# Fitting a nanobody to helices and loops of an ArsR family regulator

A protein surface that mixes hydrocarbon, charge and exposed backbone poses a chemical problem. A binder can gain by covering nonpolar side chains, but each polar group it takes away from water needs a new partner. The site here, on an ArsR family transcriptional regulator from Cutibacterium granulosum, presents this mixture across helices and adjoining loops.

The target sequence is: MGKYEDQPDREAIRLVHVCRALGDPLRLEAAALLFEAGELRCGDLAKSLGVPLSTLSPHLKTLREAGVTSARKEGTTRWSSLRVDDLNARFPGLVTALVAERSDHS

The starting binder, a nanobody of 117 residues, is: EVQLVESGGGLVQTGGSLRLSCTASGSISSLWNVGWYRQVPGTQYELVAGIVNGDTINYEDSVKGRFTISRDNAKNTLYLQMNSLKPEDTGMYYCAGRYRGNLELSWGQGTQVTVSS

Folding the sequences together gives this model.
């Protein structure tokens, strides 16, 4: 496993910080895609979101610092994931609500 | 499941212009993101220009000021106006997009752009 970047411990995650971090269309969609995929290379996440990685990187920092996502560096590759177990443990129902906006649109 | 069809590619001299079009089988405004990609040798695609969340436009640095992305929702058509073309812009250009929550982009078949000296 790679080295994890700084993030709050589960017990330090605050709801207000999570809500602020998810209060952006790009960050909300990033979180939903990470839920669907489990884990993604940051470059692949940027490709799916339709933005340059340089545009996405500060958003991923915002999500990580709020405790929404985790990031690990493996060699030159950075992986991002949604902290599902931590968020479920701290705020039951939050992850369900986060992904509920995604439509059944086909 | 959106079907995307590109057109407008061709051969053009350095400094010339081309306009690419991409028509969608469904509502293009329903896509979370839609944009133009070009294939880098070795099968990697790079974003050239994209529209995200219906209104946010992003460009690759090397095309800023030369390329303009736009769309016409009534015609379900995405455009890429390519000015001041360079040989380095040569490649296969794809229209691609996805709905909210879907991980995978839907891709068109591509249209070839060749810029000669």
């Amino acid at each position: 496993m790679g080295k994890y970047e700084d993030q709050p411990d589960r017990e330090a995650i605050r709801l207000v910080h999570v809500c602020r971090a998810l209060g952006d269309p790009l960050r909300l969609e990033a979180a939903a895609l990470l839920f669907e995929a489990g884990e993604l290379r940051c470059g692949d996440l940027a490709k799916s979101l339709g933005v340059p990685l340089s545009t996405l990187s500060p958003h991923l920092k915002t999500l990580r610092e709020a405790g929404v996502t985790s990031a690990r560096k493996e060699g030159t590759t950075r992986w991002s994931s949604l902290r599902v177990d931590d968020l479920n443990a701290r705020f039951p129902g939050l992850v369900t609500a986060l992904v509920a906006e995604r439509s059944d649109h086909s | 499941e959106v079907q995307l069809v590109e057109s407008g590619g061709g051969l053009v001299q350095t400094g010339g212009s081309l306009r690419l079009s991409c028509t969608a089988s469904g509502s293009i405004s329903s896509l979370w993101n839609v944009g133009w990609y070009r294939q880098v040798p070795g099968t990697q695609y790079e974003l050239v220009a994209g529209i995200v969340n219906g209104d946010t436009i992003n460009y690759e640095d090397s095309v800023k000021g030369r390329f303009t992305i736009s769309r016409d929702n009534a015609k379900n058509t995405l455009y890429l106006q390519m000015n001041s073309l360079k040989p380095e812009d040569t490649g296969m250009y794809y229209c691609a997009g996805r709905y909210r929550g879907n991980l995978e982009l839907s891709w068109g078949q591509g249209t070839q752009v060749t810029v000669s000296s």

Numbering runs sequentially along each chain and follows no antibody convention. All structures are computed, as is every verdict on whether a mutation strengthens binding, weakens it or leaves it alone.

Each candidate is made from and compared with the baseline, the best design so far. Mutations are always in the nanobody, in or around its three binding loops, CDR1 to CDR3.

## Asn53Ser/Tyr99Lys

Predicted binding is essentially unchanged with Asn53Ser/Tyr99Lys, and the baseline stays. In CDR2, serine only grazes target Pro25, against which asparagine rests. In CDR3, lysine finds no lasting partner, whereas tyrosine lies against target His105 and Ser106. Binder Asn33 adds a hydrogen bond to the backbone of target Ser48. Either the surrendered contacts matter little or this bond compensates.

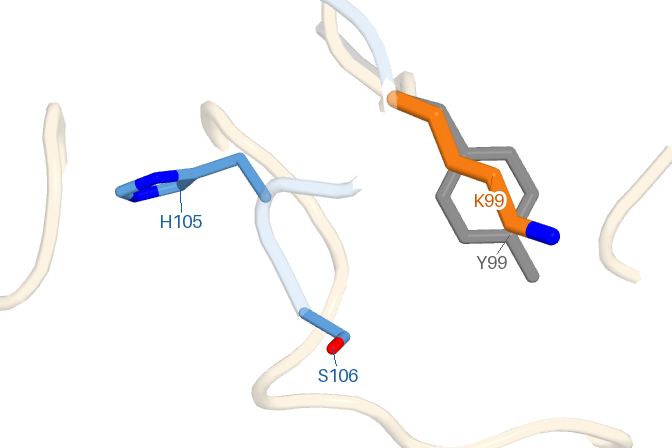
Tyr99Lys near target His105 and Ser106, with the old side chain gray, the new one orange and target residues blue. Throughout, dashed lines are the polar contacts of just the one model drawn; the discussion ignores those that don't recur across predictions.

## Arg98Asp/Tyr99Arg

Arg98Asp/Tyr99Arg brings a large predicted loss. Arg98, in CDR3, forms a salt bridge with target Glu29, hydrogen-bonds to the Ser48 backbone and packs against both residues and Leu33. The candidate cannot be placed reliably on the target. Aspartate would bring negative charge toward Glu29, a plausible cause, although Tyr99 changes too.

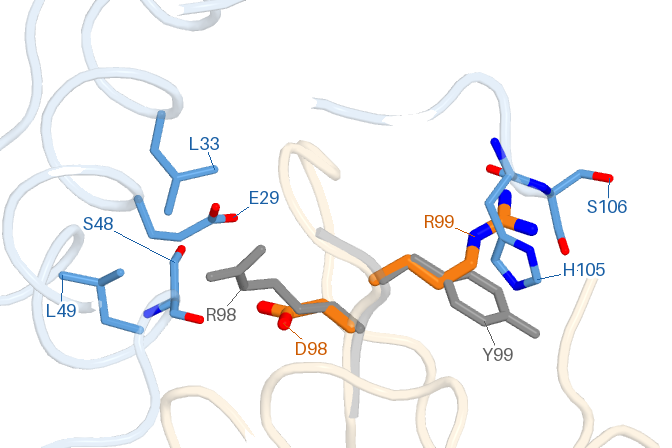
Arg98Asp/Tyr99Arg laid onto the earlier pose, with target Glu29, Leu33, Ser48, Leu49, His105 and Ser106.

## Asn58His/Arg100Ser

Asn58His/Arg100Ser gives a predicted gain and becomes the baseline. In CDR2, histidine covers target Val51 as well as Pro52, which asparagine already reaches. In CDR3, Arg100 lies against target Arg102, a like charge, whereas serine hydrogen-bonds to target Glu29.

Elsewhere, binder Asn33 bonds to the target's Ser48 backbone, and framework residues Tyr37 and Tyr45 engage target Lys47, while binder Tyr99 leaves target His105. Both mutations make chemical sense, but their contributions cannot be separated here.

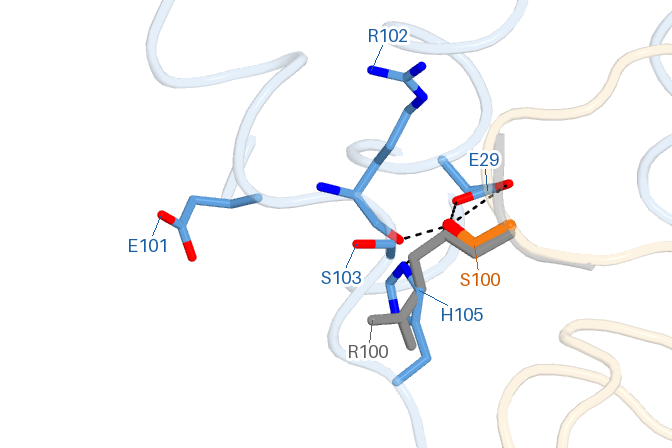
Arg100Ser with target Glu29, Glu101, Arg102, Ser103 and His105.

## Arg98Thr/Leu105Phe

A large predicted loss follows Arg98Thr/Leu105Phe, and no dependable complex emerges. Threonine lacks the length and charge of Arg98 for pairing with target Glu29. Phenylalanine puts a rigid ring where Leu105, in CDR3, fits against target Lys47 and Ser48. Either change could be responsible.

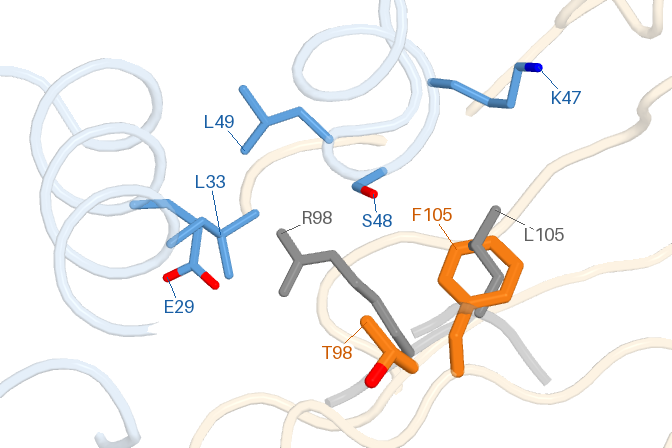
Arg98Thr/Leu105Phe superposed on the earlier pose, beside target Glu29, Leu33, Lys47, Ser48 and Leu49.

## Leu105Val

Leu105Val alone produces a predicted loss. The shorter valine keeps no steady hold on target Lys47 or Ser48. Binder Tyr37 and Tyr45 also release Lys47, and binder Asn33 loses its bond to Ser48. New packing of binder Leu103 against target Leu33 and Glu36 does not compensate. Leucine's reach seems to support the contacts around it.

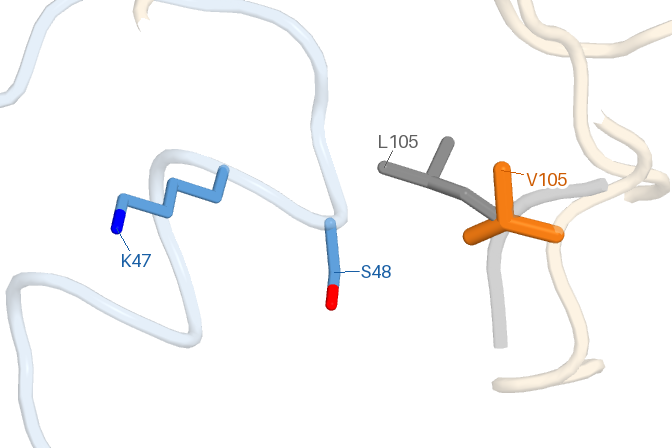
Leu105Val beside target Lys47 and Ser48.

## Trp32Ile

With Trp32Ile, the predicted loss is large. The CDR1 tryptophan spans target Leu26, Glu29 and Leu49, whereas the isoleucine candidate has no trustworthy placement. Both residues are hydrophobic, so the breadth of the flat indole ring is probably what counts.

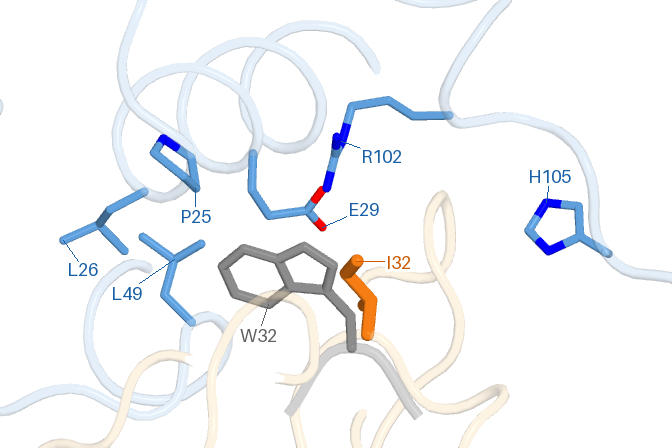
Trp32Ile with target Pro25, Leu26, Glu29, Leu49, Arg102 and His105.

## Ser100Pro/Asn102Gln

The CDR3 pair Ser100Pro/Asn102Gln yields a predicted loss. Proline rests against target His105 but cannot donate serine's hydrogen bond to Glu29. Binder residue 102 just brushes target Leu33 in either form. CDR1 picks up contacts with target Pro25, Leu49 and Gly50, while the framework loses its hold on Lys47 and Gly50. Proline, which also restricts the backbone, is the likelier cause.

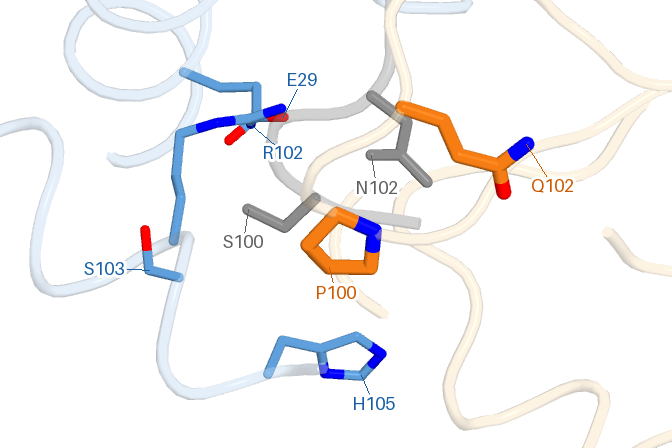
Ser100Pro/Asn102Gln with target Glu29, Arg102, Ser103 and His105.

## Arg98Gly/Asn102Gln

Arg98Gly/Asn102Gln leads to a large predicted loss, with the binding geometry left uncertain. Glycine removes the entire side chain that links target Glu29, Leu33 and Ser48. Binder Asn102 has little contact to lose, so suspicion falls mainly on position 98.

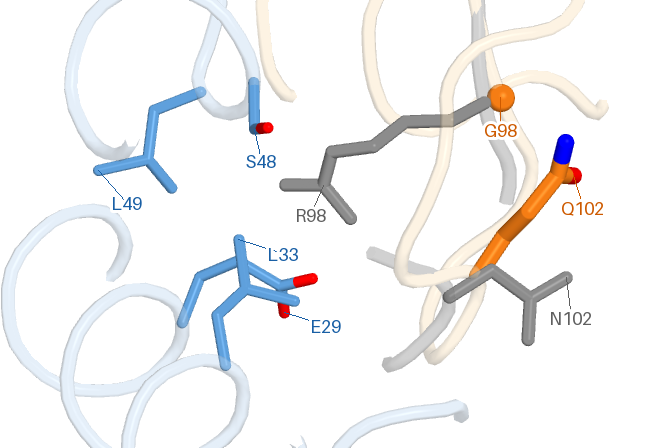
Arg98Gly/Asn102Gln placed on the earlier pose, with target Glu29, Leu33, Ser48 and Leu49.

## Arg98Gln

Arg98Gln also incurs a large predicted loss and gives no credible pose. This time position 98 is isolated. Glutamine can donate hydrogen bonds, but it is shorter and neutral. All four replacements fit the inference that arginine's charge and reach are needed to bridge target Glu29 and the Ser48 backbone.

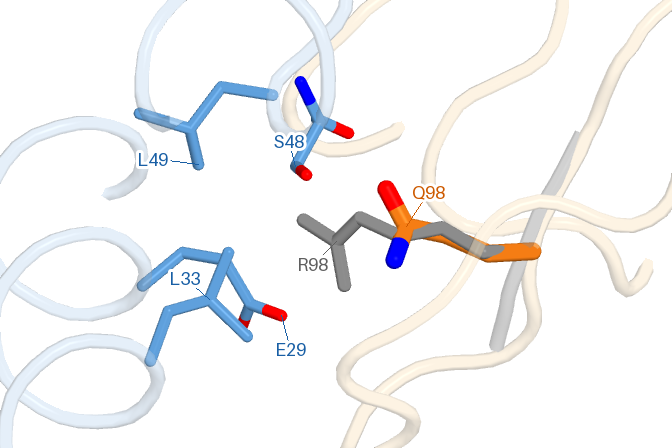
Arg98Gln overlaid on the earlier pose, near target Glu29, Leu33, Ser48 and Leu49.

## Tyr59His/Tyr99Trp

For Tyr59His/Tyr99Trp, the result is a large predicted loss. In the baseline, Tyr59 of CDR2 only skims target Pro52, and Tyr99 hardly meets target Glu29. The candidate nevertheless has no well-defined position on the target, which such light contacts do not explain.

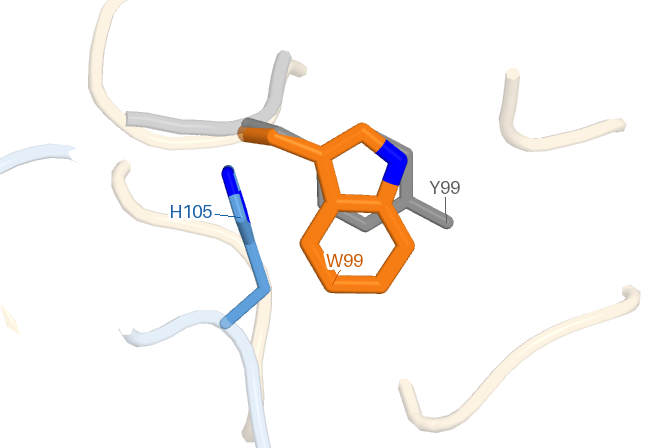
Tyr99Trp near target His105.

## Gly101Thr

Gly101Thr causes a large predicted loss. This CDR3 glycine hydrogen-bonds through its backbone to target Glu29, while threonine lies against target His105 instead. Binder Arg98 ends up near the like charge of target Arg102, and binder contacts with target Leu49 and Lys47 disappear, despite new ones with Gly50 and Arg102. The loop may need glycine's small size or backbone freedom to approach Glu29.

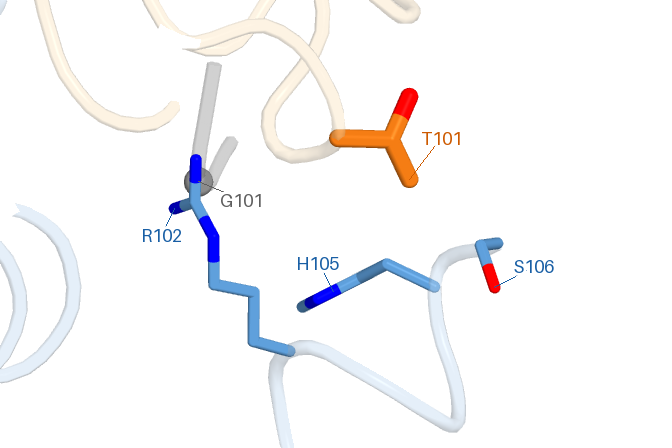
Gly101Thr with the old binder laid onto the new pose, beside target Arg102, His105 and Ser106.

## Ser100Lys

Ser100Lys registers a predicted loss. Serine's hydrogen bond to target Glu29 gives way to glancing contact with that residue and target Glu101. Lysine might seem suited to glutamates, but it forms no salt bridge here. A short, well-placed donor appears more useful than a long, flexible cation.

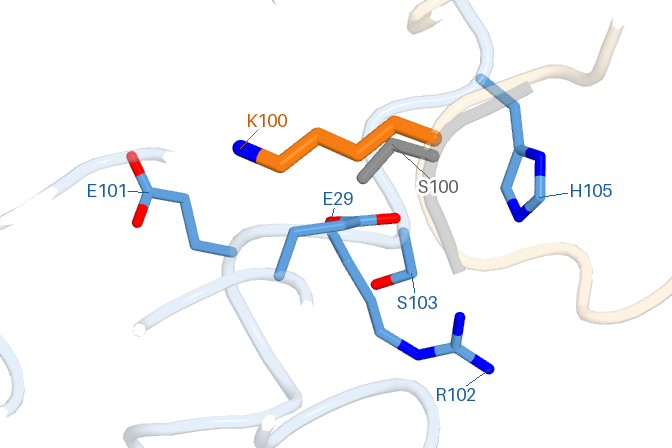
Ser100Lys with target Glu29, Glu101, Arg102, Ser103 and His105.

## Asn33Thr

A predicted gain comes with Asn33Thr, which joins the baseline. In CDR1, asparagine packs against target Leu49 and hydrogen-bonds to the Ser48 backbone. Threonine keeps both interactions and adds a bond to the Leu49 backbone, while binder Val52 gains contact with target Val51. Its compact hydroxyl-bearing side chain probably fits this helix end more closely.

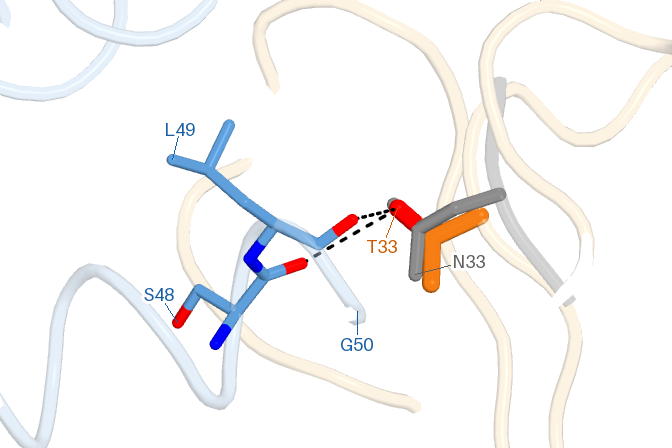
Asn33Thr beside target Ser48, Leu49 and Gly50.

## Thr33Asp/Tyr59Ala

Thr33Asp/Tyr59Ala suffers a large predicted loss, leaving no convincing bound arrangement. Charged aspartate cannot donate hydrogen bonds as threonine does, and would likely face backbone carbonyl oxygens at target Ser48 and Leu49. Binder Tyr59 has only marginal contact with target Pro52, but both candidates that alter it fare badly, so it may contribute too.

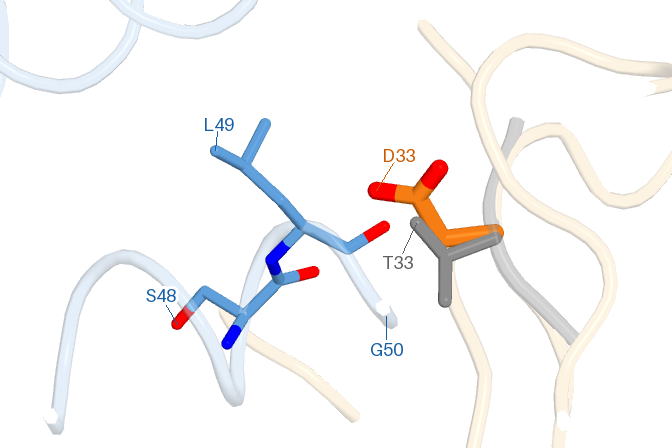
Thr33Asp set onto the earlier pose, with target Ser48, Leu49 and Gly50.

## Ser100Ala

Ser100Ala, which removes just a hydroxyl, results in a predicted loss. The bond to target Glu29 vanishes, leaving faint contact with Glu29, Arg102, His105 and Ser106. Binder Thr33 also loses both bonds to the target backbone, and binder Val52 leaves target Val51. Small size is apparently insufficient at position 100 without the hydroxyl.

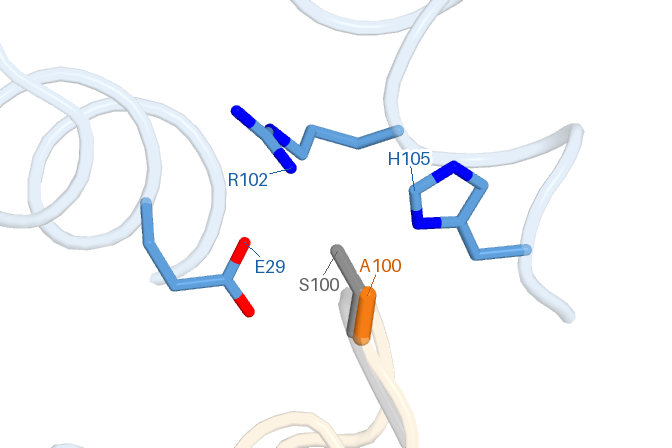
Ser100Ala with target Glu29, Arg102 and His105.

## Val52Thr/Gly101Asn

The predicted loss for Val52Thr/Gly101Asn is large. In CDR2, the more polar threonine retains target Gly50 but loses Val51. Asparagine gives up glycine's bond to target Glu29 and merely brushes Glu36 and Arg102. Some new packing appears elsewhere, but binder Thr33 loses its bonds and Tyr37 leaves target Lys47. This agrees with a need for glycine at 101, though Val52Thr may share the cost.

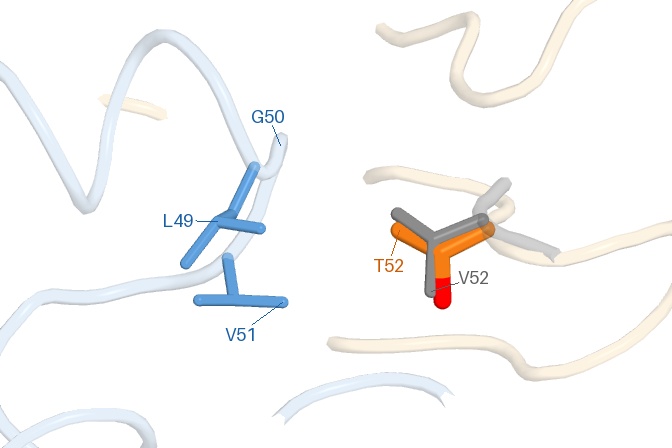
Val52Thr beside target Leu49, Gly50 and Val51.

## Asn102Gln/Leu103Val

Asn102Gln/Leu103Val delivers a predicted gain, and both mutations enter the baseline. In CDR3, Leu103 packs against target Ala37 and Leu40, whereas valine meets Leu33, Glu36 and Leu40. The backbone bond to target Ser48 survives. Binder residue 102 still scarcely reaches Leu33, so a snugger valine is the likelier explanation, though no candidate isolates it.

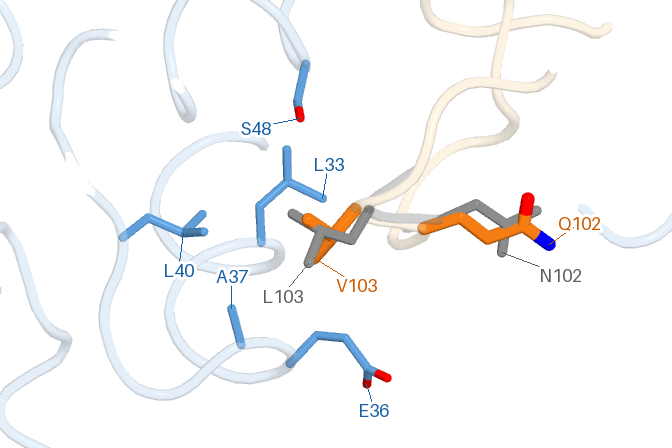
Asn102Gln/Leu103Val with target Leu33, Glu36, Ala37, Leu40 and Ser48.

## Ser30Asn/Leu105Trp

Ser30Asn/Leu105Trp shows a large predicted loss, and its placement is unresolved. In the baseline, Ser30 of CDR1 is at the fringe of target His105, while binder Leu105 rests against target Ser48. Tryptophan may be too bulky there, as phenylalanine may be, but each ring is tested only alongside another mutation.

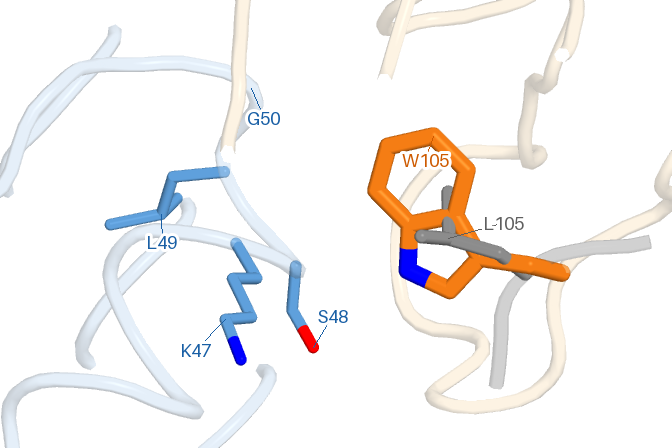
Ser30Asn/Leu105Trp's position 105 mutation, Leu105Trp, beside target Lys47, Ser48, Leu49 and Gly50.

## What this target asks of a binder

The best design carries Asn33Thr/Asn58His/Arg100Ser/Asn102Gln/Leu103Val. It shows a large predicted gain over the start, with a confidently modelled interface.

Its sequence is: EVQLVESGGGLVQTGGSLRLSCTASGSISSLWTVGWYRQVPGTQYELVAGIVNGDTIHYEDSVKGRFTISRDNAKNTLYLQMNSLKPEDTGMYYCAGRYSGQVELSWGQGTQVTVSS

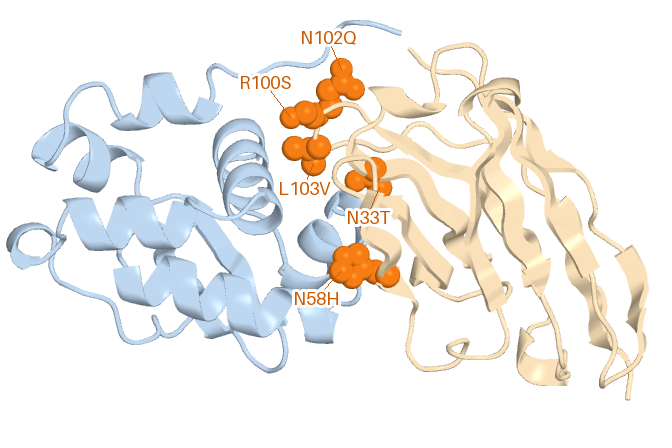
The final complex, with the target pale blue, the binder pale orange and side chains that differ from the start as orange spheres.

The predictions favor surrounding target Glu29 with three complementary binder groups: the positive charge of Arg98, the hydroxyl of Ser100 and the backbone of Gly101. They also favor hydrogen bonds to the target backbone from Lys47 to Leu49, supplied in the final model by binder Thr33, Tyr37, Arg98 and Val103.

Around these bonds, the preferred packing depends on shape. The binder's broad Trp32 ring covers target Leu26 and Leu49, compact Val103 meets Leu33 and Leu40, and Leu105 reaches Ser48. Binder Leu47, Val52 and His58 together cover the target loop from Gly50 to Pro52.

The predictions argue against replacing binder Arg98 or Trp32, adding a side chain at 101, removing the hydroxyl at 100 or shortening Leu105. On less certain evidence from paired mutations, they also discourage aspartate at 33, aromatic rings at 105 and changes to Tyr59.